Variants of a minibinder against a YbgC/FadM family thioesterase

The binder covered a patch where an exposed β-strand edge runs beside a helix, with loops at either end, on a YbgC/FadM family acyl-CoA thioesterase from Bacteroidota. All structures here were computed, and every verdict on binding is a prediction drawn from a modelled interface, not a measurement.

Target sequence: MLSSTTTHRVRYGETDQMGYLYYGRYAMLYEIGRVEMLRDIGLSYASMEAEHGVMMPVMSLNQRFVRPGRYDELLTIETTLRRLPVDTITFHVEIRNEKGKLVNGGSVKLCFVEVASGRTTAAPDYLLEKLRPHFED

Starting binder, 80 residues: IAIVRLIMQLVDAIVKAAGHKWVPSQYFDVYIDGDRIRIDGRVILVSGRHFKGRALGRFANPHTIVDIVITAEEEFSPHN

This is the structural model for those sequences.
């Protein structure tokens, strides 16, 4: 499997009056996590779109909230790809606070869409070539 | 990015309808037909109360969603 870790410091503009990170912002943290994982293997959403004509729109999102994220905390976003994609790609995410306690966990499923046609496709070969070494013994 | 931003707006609407109570789980499905998008959201509070929401929009281009309409409401169970 492939895992990637990045951090995010909770900003004032992302919090409610109690200093808690807005529930909606966690979807953005999931995106940050998968974007950084792609960078770790030499890809980005921009390069996939510009060079390969493929986008990855979200199909579904599931989240569990265990603890609030708080203003000025440095959250750790751990993103995991458990298996090679076929027609969709699913990232598993765990977000922890500075004490190592779970804040939020869940998964996001995305499909592959050709930009020119708007049609869904299977996982492109260039993506699979970058991913496959991390799933071989 | 555009879909994630719309999910964020929908989450905020559902949480507001739930009275800003702690929301232990959230689930979202995205449906795209041509340039139209619909996102269905569901939450279940620890109390057992259910809330649902819907975001509708239209892709002006692959990165921008316009004509956004968001609704959120409590879903009542006839068994209680």
């Amino acid at each position: 499997m492939l895992s990637s870790t990045t951090t995010h410091r909770v900003r004032y503009g992302e919090t409610d009056q109690m200093g808690y990170l807005y529930y909606g912002r966690y979807a953005m943290l999931y995106e940050i996590g998968r974007v950084e994982m792609l960078r770790d293997i030499g890809l980005s959403y921009a390069s996939m779109e510009a060079e390969h004509g493929v986008m990855m729109p979200v199909m579904s999102l599931n989240q569990r909230f265990v603890r609030p994220g708080r203003y000025d905390e440095l959250l750790t976003i751990e993103t995991t790809l458990r298996r090679l994609p076929v027609d969709t790609i699913t990232f598993h995410v765990e977000i922890r606070n500075e004490k190592g306690k779970l804040v939020n966990g869940g998964s996001v499923k995305l499909c592959f869409v050709e930009v020119a046609s708007g049609r869904t496709t299977a996982a492109p070969d260039y993506l699979l070539e970058k991913l496959r070494p991390h799933f071989e013994d | 990015i555009a879909i994630v931003r719309l999910i964020m707006q929908l989450v905020d609407a559902i949480v507001k309808a739930a009275g800003h109570k702690w929301v232990p789980s959230q689930y979202f499905d995205v449906y795209i037909d041509g340039d139209r998008i619909r996102i269905d959201g569901r939450v279940i509070l620890v109390s057992g109360r259910h809330f649902k929401g819907r975001a509708l929009g239209r892709f002006a281009n692959p990165h921008t969603i316009v004509d956004i309409v968001i609704t959120a409401e409590e879903e009542f169970s006839p068994h209680n």

In the starting model, the binder's P24, Q26, F28 and V30 formed backbone hydrogen bonds with the target's strand at F65, Q63, L61 and M59, respectively. The binder's first helix lay against the target's helix from Y23 to E31. Each round was compared with the parent, the best design up to that point.

Round 1 changed Q to K at position 26, in the binder's first strand, where glutamine paired with the target's Q63 backbone and leaned on F65. The variant was a far poorer predicted binder. It gave no reliable bound arrangement, so the cause is uncertain, but a long, charged side chain may fit badly beside that aromatic ring.

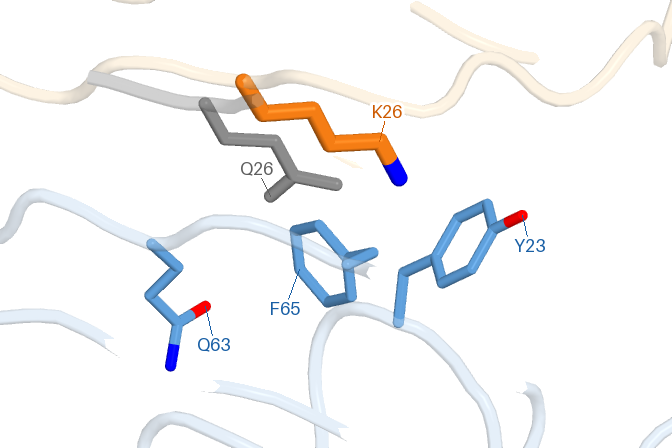
Q to K at position 26, with the old side chain in gray, the new one in orange and the target's Y23, Q63 and F65 in blue. Throughout, dashed lines are the polar contacts of just the one model drawn; the text follows the consensus of the predictions, so the two can differ.

Round 2 tried F to Y at position 28, where phenylalanine rested on the target's L61 and shared a backbone hydrogen bond with it. This underperformed badly in silico, and the binder could not be placed with confidence. The added hydroxyl may have lacked room or a polar partner.

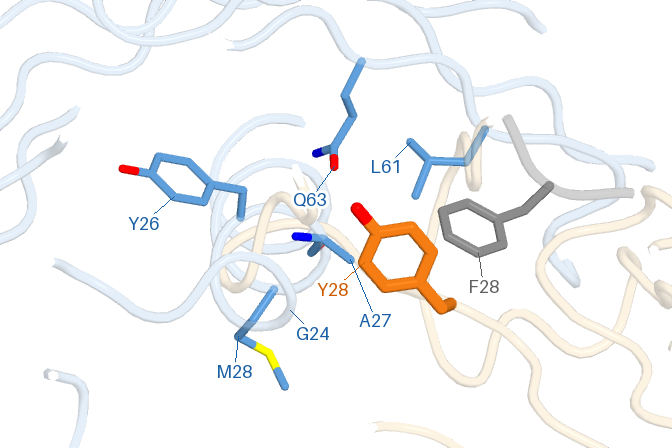
F to Y at position 28, overlaid on the parent's pose near the target's A27, M28, L61 and Q63.

Round 3 made Q to A at position 26, again replacing the glutamine beside the target's Q63 and F65. The result was a far better predicted binder and became the parent. Alanine kept both contacts, while the binder's V23 reached F65 and its D12 gained a hydrogen bond to the target's G24 backbone. A smaller side chain probably let the neighbouring loop and helix settle closer.

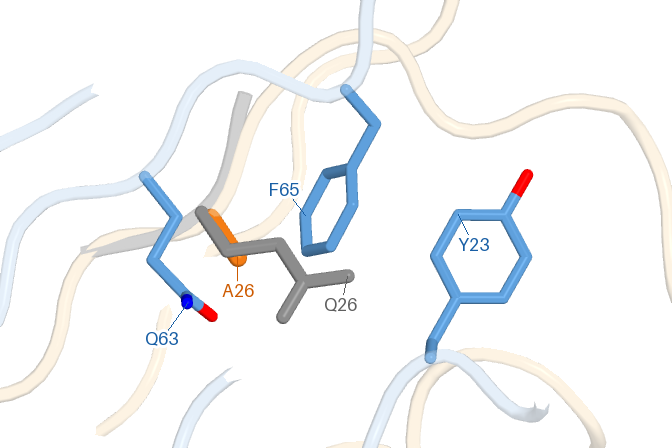
Q to A at position 26, with the target's Y23, Q63 and F65.

Round 4 took V to A at position 23, a binder loop residue that touched the target's Y23 and F65 and hydrogen-bonded to that tyrosine through its own backbone. The variant underperformed the parent in silico. Alanine held on to Y23 but lost F65, suggesting that it was too short to span both rings.

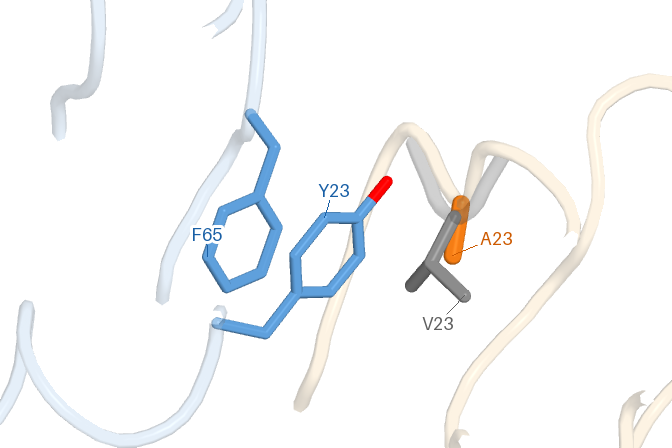
V to A at position 23, beside the target's Y23 and F65.

In round 5 the mutation was I to F at position 7, where the binder's helix met the target's L61. It produced a much poorer predicted binder. Phenylalanine touched V58 as well as L61, so the contacts alone did not explain the drop; the rigid ring may have crowded the interface.

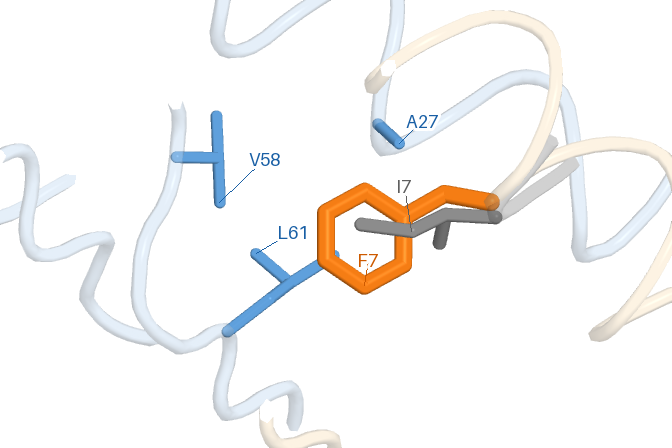
I to F at position 7, with the target's A27, V58 and L61.

Round 6 introduced V to K at position 4, a helix site nestled against the target's A27, M28 and E31. In silico it underperformed by a wide margin, and no dependable complex emerged. Although E31 offered an opposite charge, burying lysine in this largely nonpolar spot probably cost more than a salt bridge could repay.

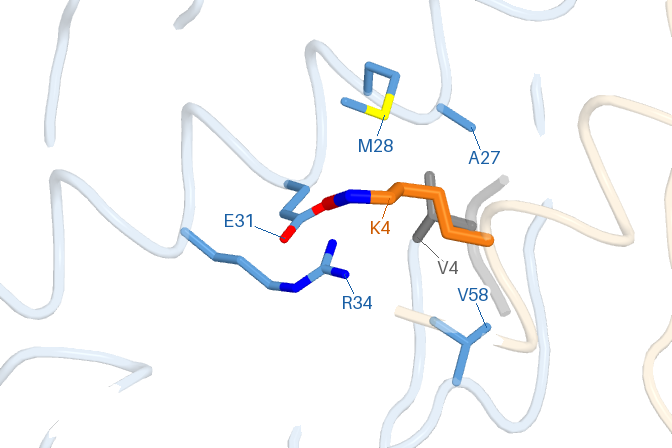
V to K at position 4, among the target's A27, M28, E31 and R34.

Round 7 changed D to P at position 29, a strand residue that only grazed the target's M59 and S60. The variant was a far poorer predicted binder, with no trustworthy placement on the target. Proline lacks an amide hydrogen and restricts the backbone, so it likely distorted the strand between the binder's pairing residues F28 and V30.

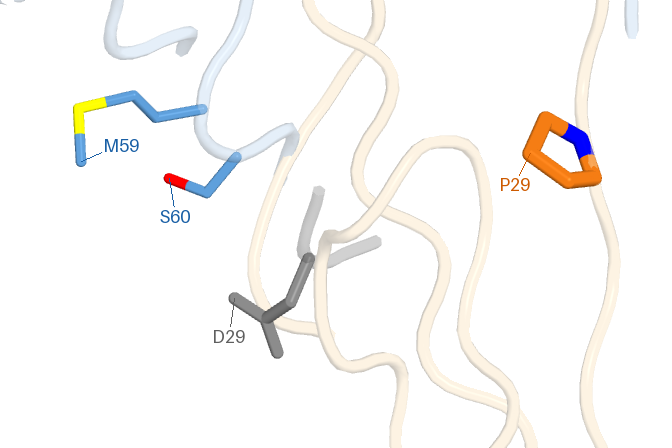
D to P at position 29, overlaid on the parent's pose beside the target's M59 and S60.

Round 8 tested F to Q at position 28, replacing the ring that lay on the target's L61. This underperformed heavily in silico and left the bound arrangement uncertain. Together with the tyrosine result, it suggested that the site favors a fully nonpolar side chain.

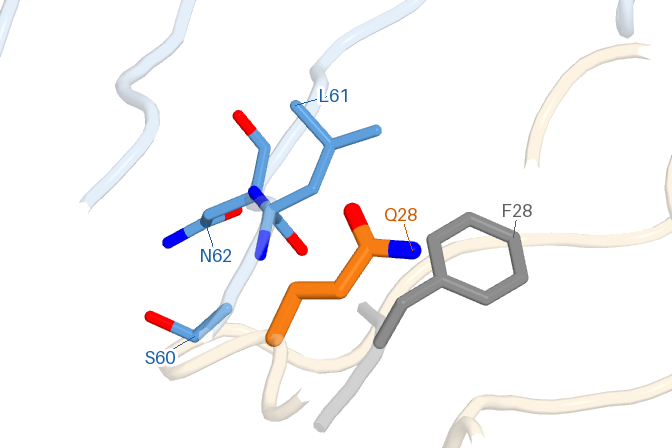
F to Q at position 28, overlaid on the parent's pose along the target's S60, L61 and N62.

Round 9 made V to W at position 23, where valine bridged the target's Y23 and F65. A poorer predicted binder resulted. Tryptophan touched both rings and extended to V66, R67 and P68, and the binder's K21 reached the target's M18. However, the backbone hydrogen bond to Y23 shifted to the binder's W22, which lost its bond to F65, and D12 lost its bond to the target's G24. The bulk seemed to have displaced the loop, outweighing the extra contact.

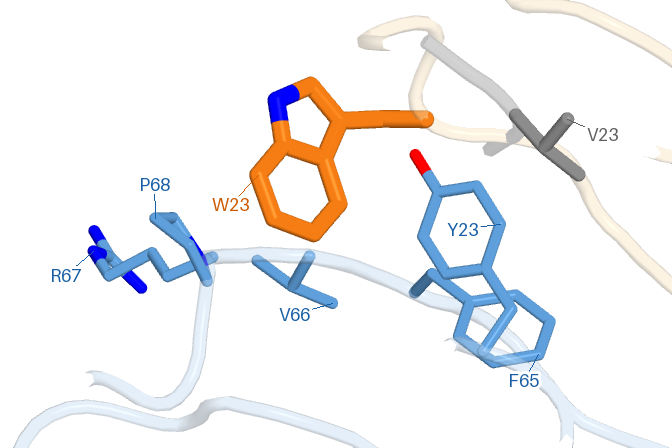
V to W at position 23, with the target's Y23, F65, V66, R67 and P68.

Round 10 tried D to Y at position 12, where the helix aspartate hydrogen-bonded to the target's G24 backbone. The variant roughly matched the parent in silico and was not kept. Tyrosine lay against the target's Y22 and made a backbone hydrogen bond to it, while the binder's V4 lost touch with E31. Gains and losses may have cancelled.

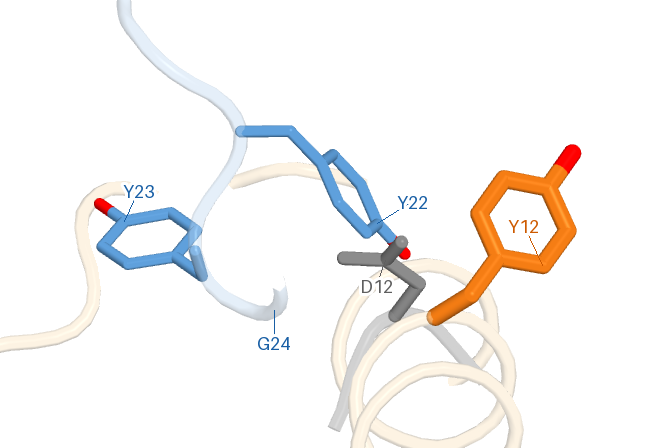
D to Y at position 12, near the target's Y22, Y23 and G24.

Round 11 changed V to M at position 11, a helix residue sitting on the target's Y23 and G24. It outperformed the parent by a wide margin in silico and was carried forward with A26. Methionine kept those contacts and added F65, although the binder's D12 and W22 lost their hydrogen bonds to the target's backbone. Its longer, flexible chain probably filled nonpolar space that valine could not reach.

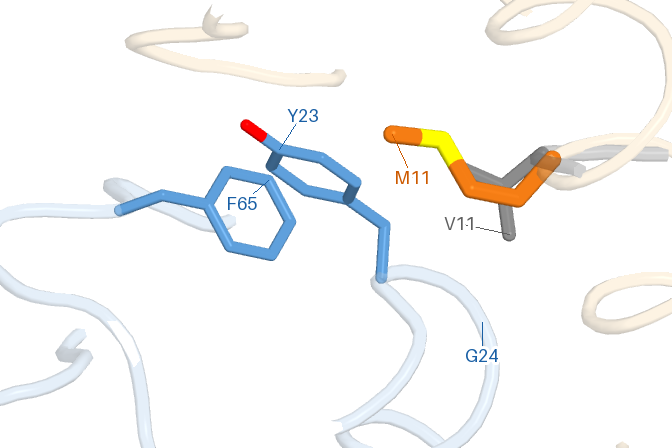
V to M at position 11, with the target's Y23, G24 and F65.

Round 12 took V to I at position 23, the loop contact with the target's Y23 and F65. Predicted binding was about the same, and valine stayed. Isoleucine reproduced the contacts, as might be expected of a similar branched side chain.

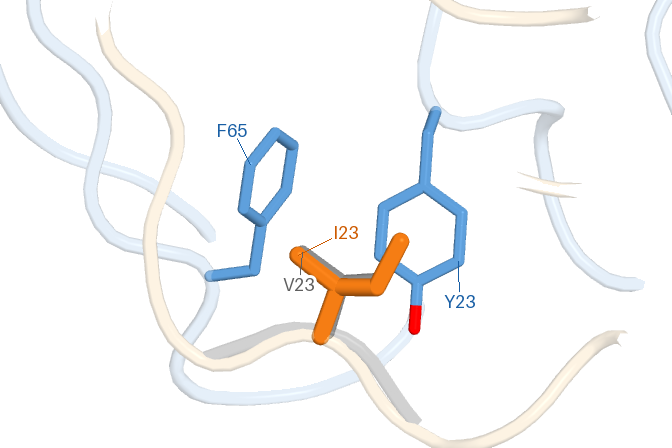
V to I at position 23, beside the target's Y23 and F65.

Round 13 repeated D to Y at position 12, where aspartate now only brushed the target's Y22 and G24. The variant drew level in silico and was set aside. Tyrosine found no lasting contact, suggesting that neither residue contributed much here.

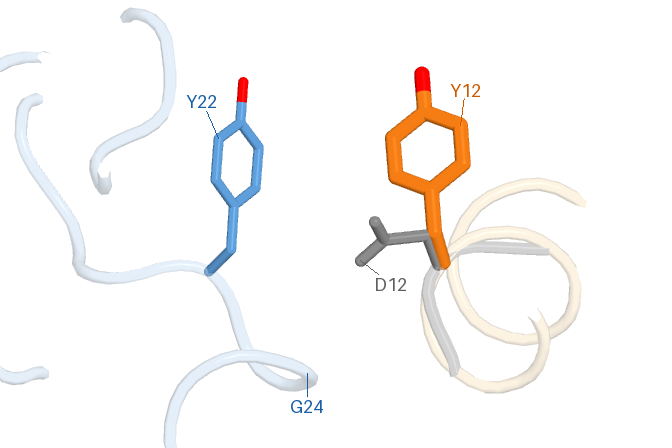
D to Y at position 12, with the target's Y22 and G24.

Round 14 introduced W to P at position 22, whose tryptophan spread across the target's Y23, F65, V66, R67 and P68. This was a comparable predicted binder, and the parent stood. Proline merely skimmed Y23, so the contacts did not account for the tie. The tryptophan may have added little, or a stiffer loop may have offset its loss.

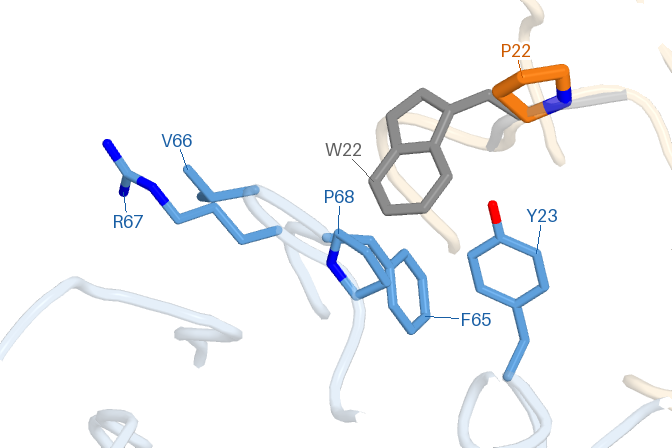
W to P at position 22, with the target's Y23 and F65 through P68.

Round 15 made I to S at position 1, where the binder's terminal backbone hydrogen-bonded to the target's E31. The variant was a better predicted binder and became the parent. Serine kept that bond and added one from its side chain, and the binder's D12 regained its bond to the target's G24. A small hydroxyl-bearing residue likely suited the E31 carboxylate better than a hydrocarbon did.

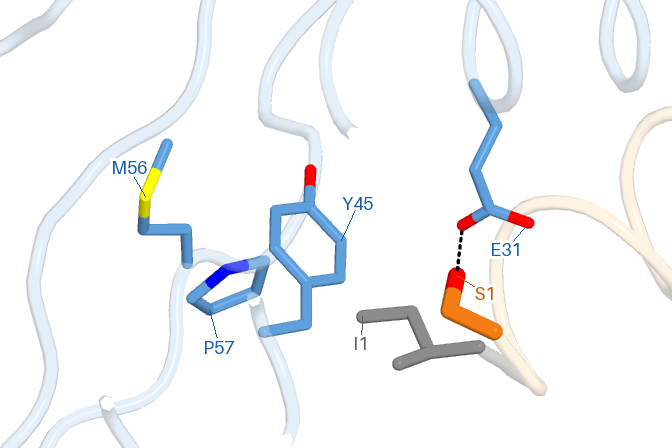
I to S at position 1, near the target's E31, Y45, M56 and P57.

Round 16 tested D to W at position 29, in faint contact with the target's M59 and S60. Performance in silico was essentially unchanged, and aspartate remained. Tryptophan made equally little contact, supporting the idea that proline had acted through the backbone.

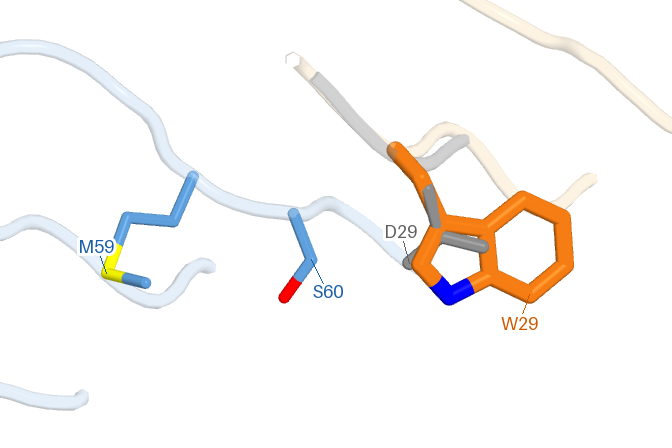
D to W at position 29, beside the target's M59 and S60.

Round 17 changed A to S at position 26, where alanine paired with the target's Q63 and touched F65. The two designs were similar predicted binders, so alanine was retained. Serine kept the backbone bond without the F65 contact, implying that small size mattered more than touching the ring.

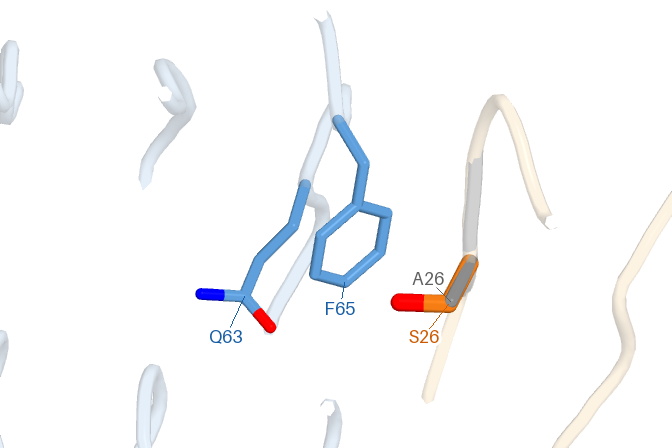
A to S at position 26, with the target's Q63 and F65.

Round 18 returned to D to Y at position 12, with aspartate again bonded to the target's G24 backbone. It performed on a par with the parent in silico and was not adopted. Tyrosine gave up the bond and scarcely reached Y22, so that bond appeared dispensable.

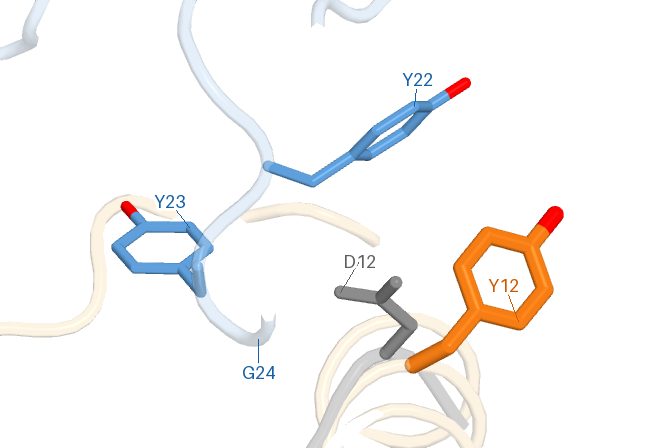
D to Y at position 12, alongside the target's Y22, Y23 and G24.

The best design overall combined Q to A at position 26, V to M at position 11 and I to S at position 1, and was a far better predicted binder than the start, with a confidently modelled interface.

Final sequence: SAIVRLIMQLMDAIVKAAGHKWVPSAYFDVYIDGDRIRIDGRVILVSGRHFKGRALGRFANPHTIVDIVITAEEEFSPHN

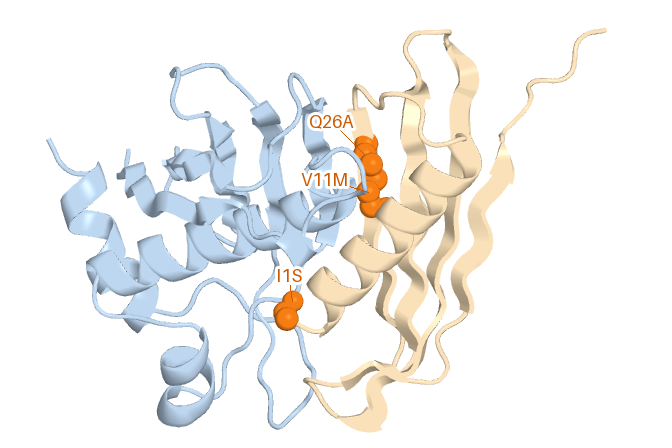
The final complex, with the target in pale blue, the binder in pale orange and the side chains that differ from the start as orange spheres.

For this target, the predictions favor a binder that pairs its backbone with the strand edge from M59 to F65 and covers the adjoining nonpolar surface with closely fitted side chains. Around the target's Y23 and F65, that means methionine at binder position 11, valine or isoleucine at 23, and alanine or serine at 26. They also favor keeping the binder's F28 and I7 on the target's L61 and its V4 on A27, with serine at position 1 to bond with E31. Positions 12, 22 and 29 each tolerated a very different side chain. The predictions argue against lysine at 4, long polar side chains at 26, polar groups at 28, bulky rings at 7 or 23, alanine at 23, and proline within the pairing strand.